The surface that this nanobody covers on its target, an SRPBCC family protein from Planococcaceae, is built from helices, strands and the loops between them. It is rich in methionines and aromatic rings, with polar and charged side chains among them.

Target sequence: MVKWKEEMLIEAPIEQVWSLFQDEQIQRIMPKIESHELLEGKNDATGAKHAQVYTEGKQQQRYIVETLSYVDEPGRKYRETAFVMGQMFKVRYAFTLEKESAQRTRFVYEGQNKGMNVTGKMMLLAGSKKAARNTVLNFMNRVKDQAEREN

Starting nanobody: EVQLVESGGGLVQPGGSLTLSCAASGFTINSIVLAWYRQAPGKKRELVAGITRYGKTEYMDSVKGRFTISRDNAKNSVYLQMNSLRAEDTAVYYCATNPNPASYVWGRINLLWGQGTLVTVSS

Predicted complex (target, then binder):
């Protein structure tokens, strides 16, 4: 099992940052998602299930993403998501936004990747901790850059 | 360019045997984990077998004792020996890996797949 939790400050209003995490806008921060189609429930709500197609080069991955929790309050936003990849990995992650001021948002990105079998567990153990953290921070910086560019 | 190329599929009678091969190019397999998947028509793609860099193996229950995964690092290849084949083993077989394990850890999972090789078990 591998876990992460990173946080940063974004110089933008919380509602502007949160708009990037809504189902209709998710491709702006995850541009390799080719499609994100609602299968069950409602967009931007707990219990929603979406079929995702993730494309990199000529390779495609297809999986179902479930929204485990969705909280949209004026000073706090939260979205927790889970999916299974390749029958080897169970992934669960959450975005938390907290209002610091009218023009500043605290962004927390946390999650875990759990191997479901020996093959999946061994793939996770072969990973570099430094490279893994950099991947998380690169994603968070993309969110920050996107949110601040429009501010 | 990194790729995986499967070969060795074909038509075989029930009870027969086939050996599938998966050749890697553009990267070495010495320190990575590889797996075989299969997909029958109208079915979801399923994990068949996996092998670690140290040679530890895993199999789905229905193929245990009939299928053997192995690796040859000198030939940059992984194999699936399939014995006692049954009609339900009919599928396209795919070799898969993640050549960068760090990407699995923190976000979107990106498996490198081959194009597949068709195995048909028919009397």
């Amino acid at each position: 099992m591998v876990k992460w939790k990173e946080e940063m400050l974004i110089e933008a209003p919380i509602e502007q940052v949160w708009s990037l995490f809504q189902d209709e806008q998710i491709q702006r921060i995850m541009p390799k998602i080719e499609s994100h189609e609602l299968l069950e429930g409602k967009n931007d709500a707990t219990g929603a299930k979406h079929a995702q197609v993730y494309t990199e080069g000529k390779q495609q991955q297809r999986y179902i993403v479930e929204t485990l929790s969705y909280v949209d309050e004026p000073g706090r936003k939260y979205r927790e998501t889970a999916f299974v990849m390749g029958q080897m990995f169970k992934v669960r992650y959450a975005f938390t936004l907290e209002k610091e001021s009218a023009q500043r948002t605290r962004f927390v990105y946390e999650g875990q990747n759990k191997g479901m079998n020996v093959t999946g567990k061994m793939m996770l153990l072969a990973g570099s901790k430094k490279a893994a953290r950099n991947t998380v921070l690169n994603f968070m910086n993309r969110v920050k850059d996107q949110a601040e560019r429009e501010n | 360019e990194v790729q995986l190329v499967e070969s060795g599929g074909g038509l075989v009678q029930p009870g027969g045997s086939l050996t599938l091969s998966c050749a890697a190019s553009g990267f070495t397999i010495n320190s990575i984990v590889l797996a075989w998947y299969r997909q029958a028509p109208g079915k979801k793609r399923e994990l068949v077998a996996g092998i670690t860099r140290y040679g530890k193996t895993e199999y789905m229950d229905s193929v245990k004792g009939r299928f053997t995964i192995s690796r040859d690092n000198a030939k940059n290849s992984v194999y699936l020996q399939m014995n006692s084949l049954r009609a339900e083993d009919t599928a396209v077989y795919y070799c898969a890996t993640n050549p960068n394990p760090a990407s699995y850890v923190w976000g979107r999972i990106n498996l490198l797949w081959g194009q597949g090789t068709l195995v048909t078990v028919s009397s």

All the structures and binding outcomes here are computed, and none is measured. Residues are numbered sequentially along each chain, not by an antibody scheme. Substitutions are always in the binder, whose three binding loops are CDR1, CDR2 and CDR3.

## Variant 1: three changes in CDR3

The starting design has no reliable placement on the target, so its residues have no contacts to describe. After Tyr104→Phe + Arg108→His + Leu111→Phe, does it bind more or less avidly? More avidly, the prediction says, and this becomes the running best.

Phe104 lies against target Phe89, Met123 and Leu124, and its backbone hydrogen-bonds to target Asn113. His108 meets target Thr135, while Phe111 contacts target Gln61, Gly86, Phe89 and Met123. Covering hydrophobic surface with two phenyl rings plausibly helps, though the three substitutions share the credit.

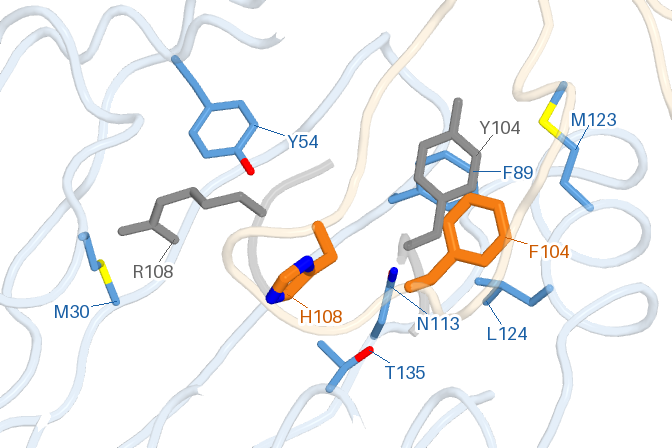
Tyr104→Phe and Arg108→His near target Phe89, Met123, Leu124 and Thr135, with old side chains gray, new ones orange and target residues blue. Dashes in these pictures mark polar contacts in a single prediction; the text goes by what most predictions agree on, which may be fewer bonds.

## Variant 2: serines, a threonine and a tyrosine

Binder Trp106 touches target Met30, Ile33, Phe83, Val91 and Tyr93. In CDR1, Val33 rests on target Thr119, Met122 and Met123, and Asn30 has no lasting partner; Asn98 in CDR3 grazes target Met123. Does the Asn30→Ser + Val33→Thr + Asn98→Ser + Trp106→Tyr variant still hold on as well? Yes, and it is predicted to hold even better, so all four are carried forward.

Tyr106 keeps tryptophan's hydrogen bond to target Tyr93 and contacts Met30 and Phe95 nearby. Thr33 stays on target Thr119 and Met123, and the serines add no contacts. The smaller ring may fit more easily, but its effect is not isolated.

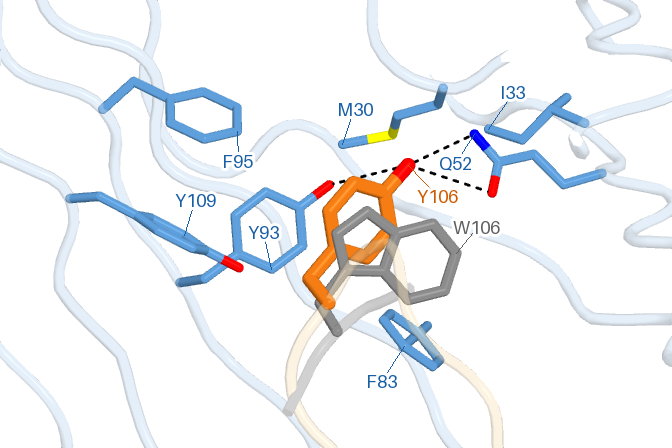
Trp106→Tyr among target Met30, Ile33, Phe83, Tyr93 and Phe95.

## Variant 3: aspartate at 110

Asn110 in CDR3 makes no consistent contact with the target. Is binding lost with Asn110→Asp? No, predicted binding is gained, and this is the new running best.

Asp110 forms a salt bridge with target Lys32 and both touches and hydrogen-bonds to target Tyr54. These attractions seem to outweigh the like charge of nearby target Glu56. The binder also shifts, bringing its Arg45, Ala102 and Phe104 to target Gln59, Ala132 and Val2 respectively, so some of the benefit may be indirect.

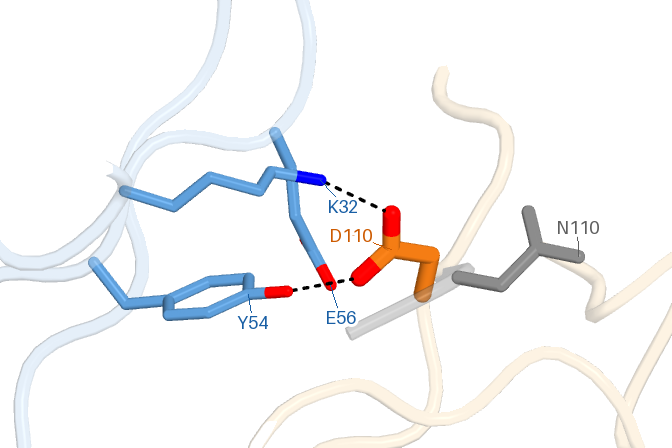
Asn110→Asp beside target Lys32, Tyr54 and Glu56.

## Variant 4: positions 107, 108 and 111

The backbone of Gly107 hydrogen-bonds to target Asn113. His108 now sits among target Tyr54, Glu56, Tyr63 and Met85, and Phe111 against target Phe89 and Met123. After Gly107→Arg + His108→Ser + Phe111→Leu, is binding tighter or looser? Much looser in the model, so the running best stands.

Arg107 reaches target Met30, Tyr63, Phe83 and Tyr93 and bonds to Gln52, but the backbone bond is gone. Ser108 only brushes target Tyr54, and Leu111 moves to target Gln61. A charge in greasy surroundings and the removal of two rings could each contribute.

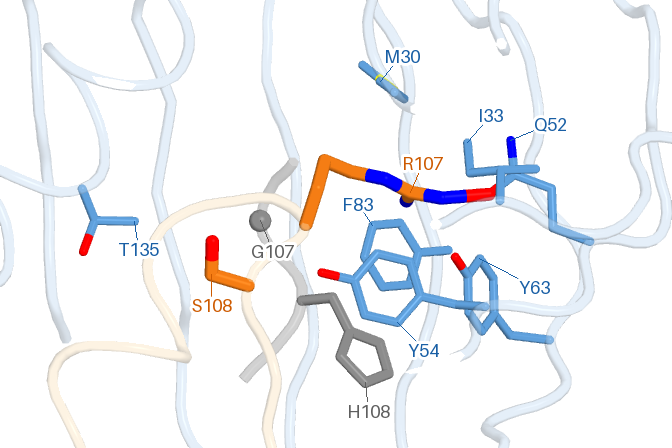
Gly107→Arg and His108→Ser near target Met30, Gln52, Tyr54, Tyr63 and Phe83.

## Variant 5: positions 34, 103 and 109

Ile109 nestles against target Phe89, Asn113 and Leu124, whereas Leu34 skims target Thr119 and Met123, and Ser103 skims target Thr135. Does Leu34→Tyr + Ser103→Met + Ile109→Leu hold the target as well as before? No, it is predicted to hold far less well and is dropped.

Tyr34 stays peripheral and Met103 reaches target Trp4, but Leu109 has only a faint contact with target Met85. Binder Phe104 also loses target Val2, Trp4 and Ala132, which suggests that the methionine gains its place at a neighbor's expense.

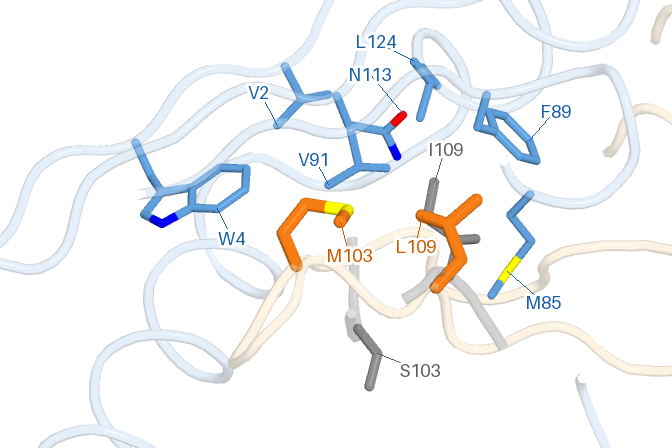
Ile109→Leu and Ser103→Met with target Trp4, Met85, Phe89, Asn113 and Leu124.

## Variant 6: two valines and an asparagine

In the running best, Tyr106 is surrounded by target Ile29, Met30, Ile33, Tyr54 and Phe139. Phe111 leans on target Phe89 and Met123, and Leu34 hardly reaches the surface. Is binding lost with Leu34→Val + Tyr106→Val + Phe111→Asn? Yes, predicted binding declines steeply, and nothing is kept.

The model cannot place this variant with any certainty. Removing two aromatic rings from hydrophobic sites is a likely cause.

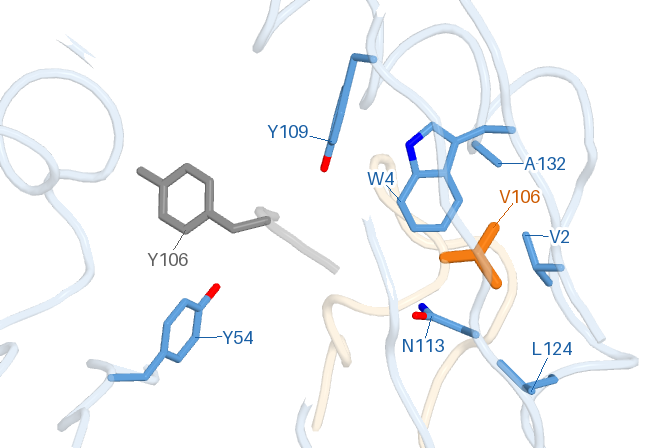
Tyr106→Val, overlaid on the earlier design's pose, with target Trp4, Tyr54, Tyr109 and Asn113.

## Variant 7: positions 56, 98 and 111

Lys56 in CDR2 rests on target Val118, Ser98 grazes target Met123, and Phe111 covers that methionine and target Phe89. After Lys56→Phe + Ser98→Val + Phe111→Lys, does the nanobody bind more or less avidly? Far less avidly, by the calculation, so the variant is set aside.

No dependable arrangement emerges from which to read contacts. A charged lysine would suit the hydrophobic partners of position 111 poorly, though the other substitutions may matter too.

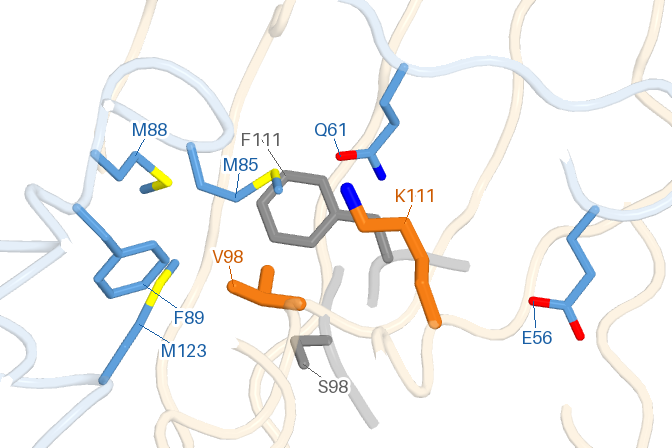
Phe111→Lys and Ser98→Val near target Glu56, Met88, Phe89 and Met123.

## Variant 8: three changes in CDR2

Thr52 lies against target Met122, which Arg53 just reaches, and Gly50 lightly touches target Thr119. Does Gly50→Glu + Thr52→Gly + Arg53→Tyr keep the same grip? No, its modelled grip is much weaker, and the running best is unchanged.

With the binder's position uncertain, contacts cannot explain the result. Glutamate may lack room where glycine fits, and glycine at 52 offers the methionine no side chain.

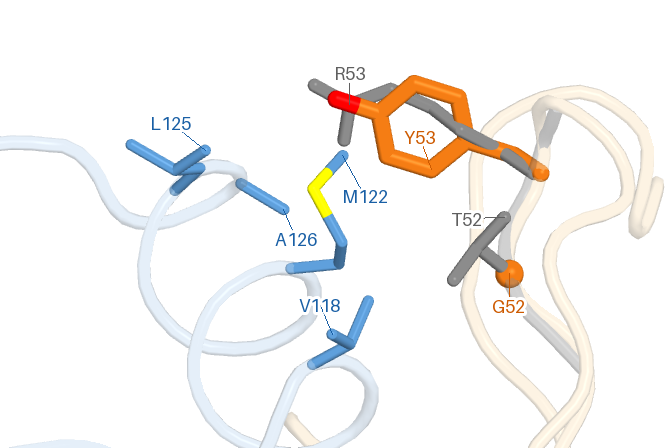
Arg53→Tyr and Thr52→Gly, superimposed on the earlier design's pose, near target Val118, Met122, Leu125 and Ala126.

## Variant 9: changes in all three loops

Glu58 contacts target Asn117 and Val118 and hydrogen-bonds to Val118 and Thr119. Ala102 fits against target Gly127, Ser128, Ala131 and Ala132, while Phe111 and, faintly, Leu34 touch target Met123. Is binding lost with Leu34→Met + Glu58→Asp + Ala102→Asn + Phe111→Leu? Yes, computed binding falls sharply, and the set is discarded.

The shorter Asp58 keeps the hydrogen bonds but loses the packing. Asn102 retains only target Gly127 and Ser128, Leu111 moves to target Met88, and Met34 remains marginal. Several losses of fit probably add up.

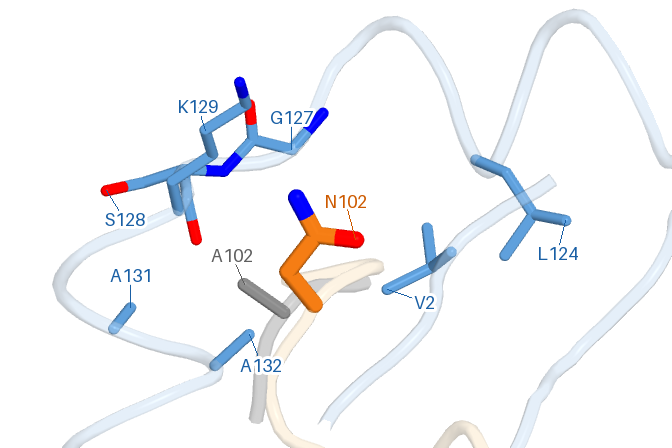
Ala102→Asn beside target Gly127, Ser128, Ala131 and Ala132.

## Variant 10: aspartate at 102

Besides meeting those four small target residues, Ala102 hydrogen-bonds through its backbone to target Thr135. After Ala102→Asp alone, is binding stronger or weaker? Much weaker, the model indicates, so alanine stays.

Asp102 touches target Ala131 and Ala132 but loses Gly127, Ser128 and the hydrogen bond. As with asparagine, a larger polar group seems unable to sit as close as a methyl does.

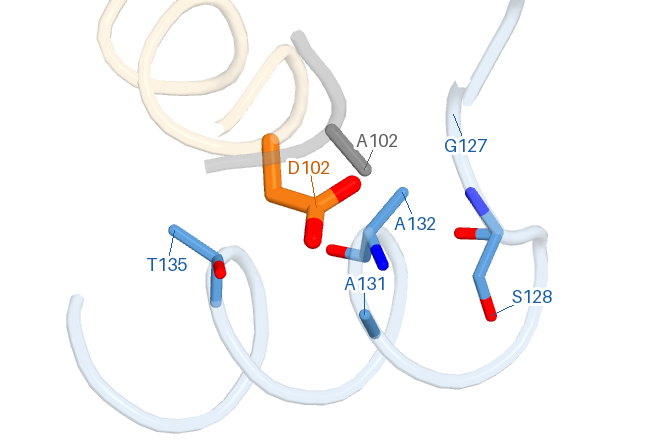
Ala102→Asp with target Gly127, Ser128, Ala131, Ala132 and Thr135.

## Variant 11: four changes along CDR3

Pro101 rests on target Met123, Ala126 and Gly127, and Phe104 on target Val2, Trp4, Ala132 and Val136. Tyr106 fills the site around target Met30, and Ile109 the one by target Phe89. Does Pro101→Met + Phe104→Tyr + Tyr106→Phe + Ile109→Val hold on as well? No, it is expected to hold far less well and is not adopted.

On the target, Met101 keeps Met123 and Gly127, Tyr104 meets Val2 and Leu124, Phe106 keeps Met30 and Phe139, and Val109 keeps only Phe89. Even mostly conservative swaps can evidently loosen packing along a whole loop.

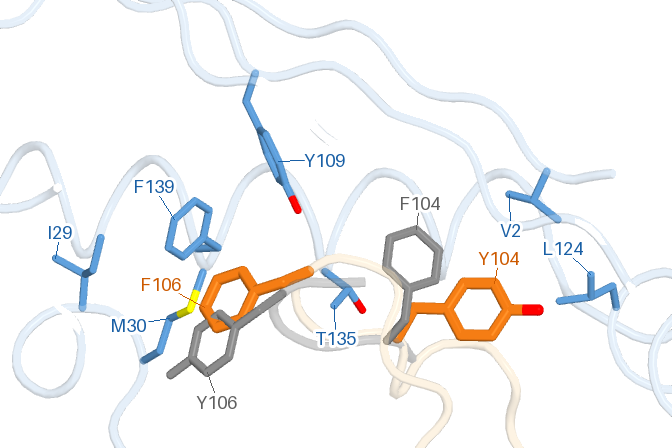
Tyr106→Phe and Phe104→Tyr among target Val2, Met30, Leu124 and Phe139.

## Variant 12: leucine at 108

His108 has mixed company in target Tyr54, Glu56, Tyr63 and Met85. Is binding lost with His108→Leu? Yes, predicted binding declines, and histidine is retained.

Leu108 trades target Glu56 for Phe83, and binder Asp110 no longer lies against target Tyr54. A flat, polar ring probably suits a site of tyrosines and a carboxylate better than a purely greasy side chain does.

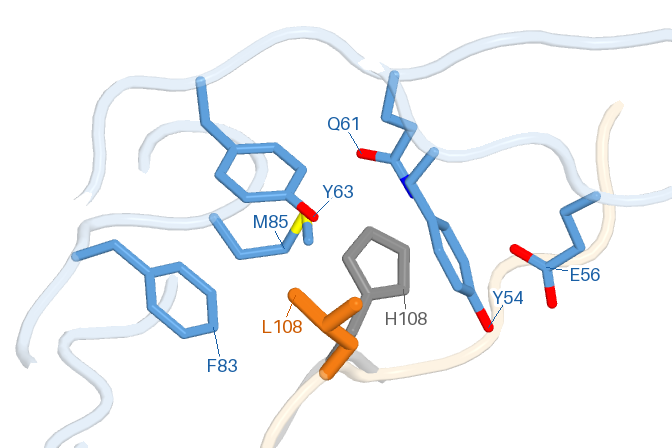
His108→Leu among target Tyr54, Glu56, Tyr63, Phe83 and Met85.

## Variant 13: positions 107, 108 and 110

Gly107 bonds to target Asn113, His108 occupies that mixed site, and Asp110 pairs with target Lys32. After Gly107→Tyr + His108→Ile + Asp110→Gln, does the binder attach more or less avidly? Less avidly in the prediction, so none is carried forward.

Tyr107 finds target Met30, Phe83 and Tyr93 but gives up the backbone bond, and Ile108 keeps just the two target tyrosines. Neutral Gln110 merely skims target Glu56 and Gln61. The new ring apparently cannot make up for the salt bridge and other lost contacts.

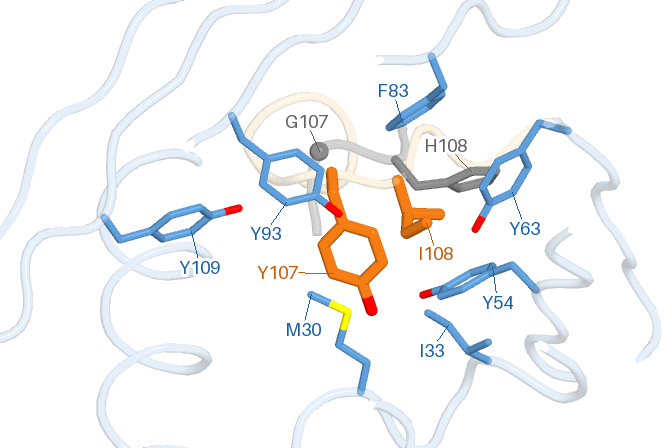
Gly107→Tyr and His108→Ile near target Met30, Tyr54, Tyr63, Phe83 and Tyr93.

## Variant 14: positions 53, 101 and 106

Arg53 brushes target Met122, Pro101 sits on target Met123, Ala126 and Gly127, and Tyr106 spans the site around target Met30. Does Arg53→Lys + Pro101→Gly + Tyr106→Asn hold on as before? No, its computed hold is weaker, and the running best remains.

Lys53 settles against target Met122, but Gly101 makes only glancing contacts, and Asn106 reaches just target Met30 and Tyr93. Less hydrophobic contact and a floppier loop are plausible causes.

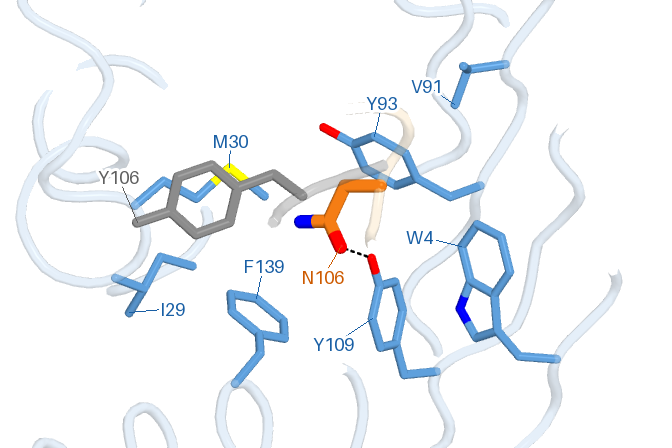
Tyr106→Asn with target Ile29, Met30, Tyr93 and Phe139.

## Variant 15: histidine at 111

Phe111 lays its ring on target Phe89 and Met123 while its backbone bonds to target Glu56. Is binding lost with Phe111→His? Yes, modelled binding drops greatly, so phenylalanine stays.

This single substitution leaves the binder without a trustworthy placement. Histidine is aromatic but smaller and more polar, so the site appears to need a large nonpolar ring. The variants carrying leucine, asparagine or lysine here fit that reading.

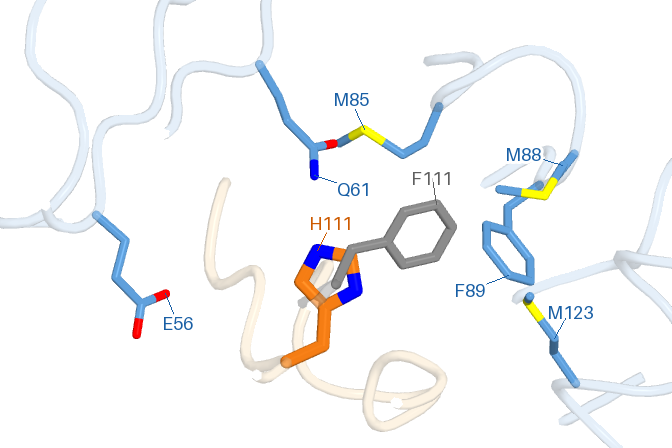
Phe111→His near target Glu56, Met88, Phe89 and Met123.

## Variant 16: positions 33, 58 and 103

Thr33 contacts target Thr119, Met122 and Met123, Glu58 bonds to the backbone of target Val118 and Thr119, and Ser103 grazes target Thr135. After Thr33→Asp + Glu58→His + Ser103→Asn, is binding firmer or weaker? Far weaker, as computed, and the variant is left behind.

No clear binding position is found. Histidine may poorly replace a carboxylate that accepts hydrogen bonds at the start of a helix, and aspartate may be unwelcome beside methionines.

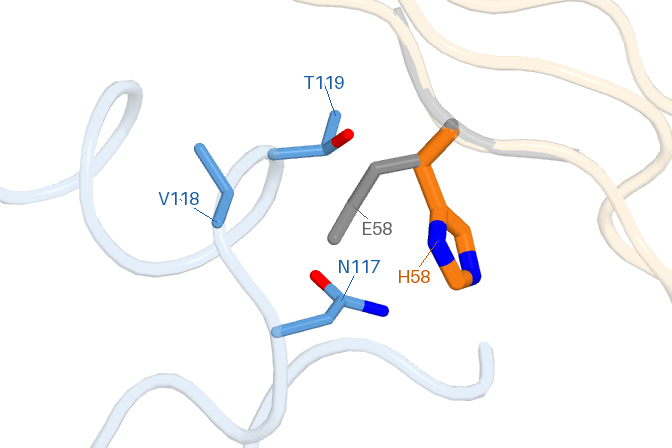
Glu58→His, overlaid on the earlier design's pose, beside target Asn117, Val118 and Thr119.

## Variant 17: isoleucine at 106

Tyr106 touches target Ile29, Met30, Ile33, Tyr54 and Phe139. Does the Tyr106→Ile variant hold onto the target equally well? No, it is predicted to hold less well, and tyrosine is kept.

Ile106 contacts target Met30, Tyr93, Phe95 and Phe139. Binder Ile109 and Asp110 also lose their packing against target Asn113 and Tyr54 respectively. Hydrophobicity alone seems insufficient, and tyrosine's length and shape may help seat its neighbors.

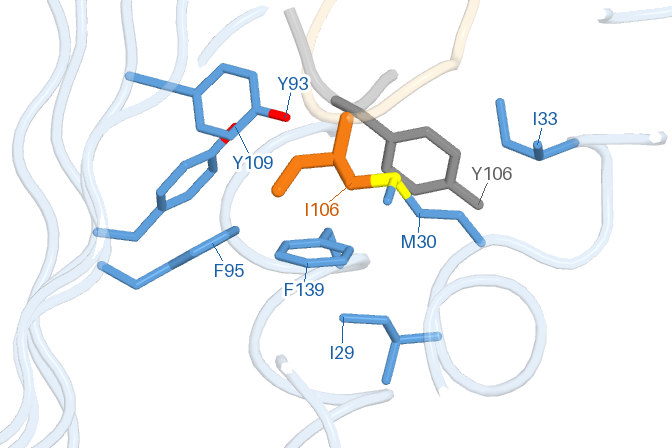
Tyr106→Ile among target Ile29, Met30, Ile33, Tyr93, Phe95 and Phe139.

## What this target wants

The best design overall is variant 3, which accumulates the substitutions of the first three variants. Its predicted binding is far better than that of the start, although confidence in the modelled interface is only moderate.

Final sequence: EVQLVESGGGLVQPGGSLTLSCAASGFTISSITLAWYRQAPGKKRELVAGITRYGKTEYMDSVKGRFTISRDNAKNSVYLQMNSLRAEDTAVYYCATSPNPASFVYGHIDFLWGQGTLVTVSS

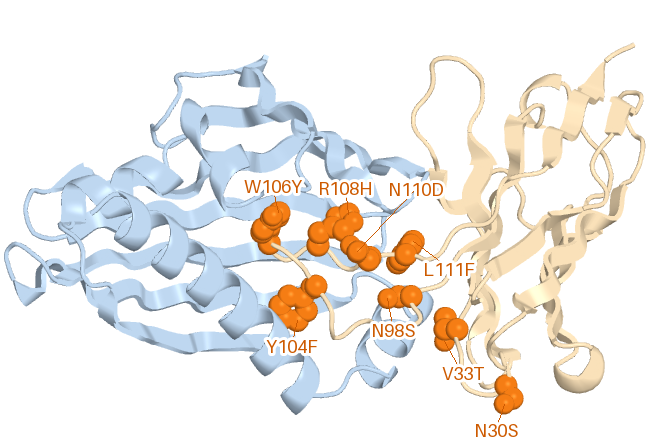
The whole final complex, with the target pale blue, the binder pale orange and side chains that differ from the start as orange spheres.

The predictions favor an interface carried mainly by CDR3. Single substitutions give the clearest evidence: a nonpolar ring at 111 against target Phe89 and Met123, a small alanine at 102 beside target Gly127 and Ala131, tyrosine at 106 near target Met30, histidine at 108 by target Tyr54 and Glu56, and aspartate at 110 to pair with target Lys32.

Combined substitutions suggest, less firmly, keeping binder Pro101, Phe104, Gly107 and Ile109, along with Thr33, Thr52 and Glu58 on the target helix that runs through Thr119 and Met122. The framework's Tyr37, Arg45, Leu47 and Trp113 also make contacts, but no variant tests them. The predictions disfavor polar or smaller residues at 111, bulk or charge at 102, aliphatic replacements for the rings at 106 and 108, and new contacts that come at the cost of a neighbor's fit.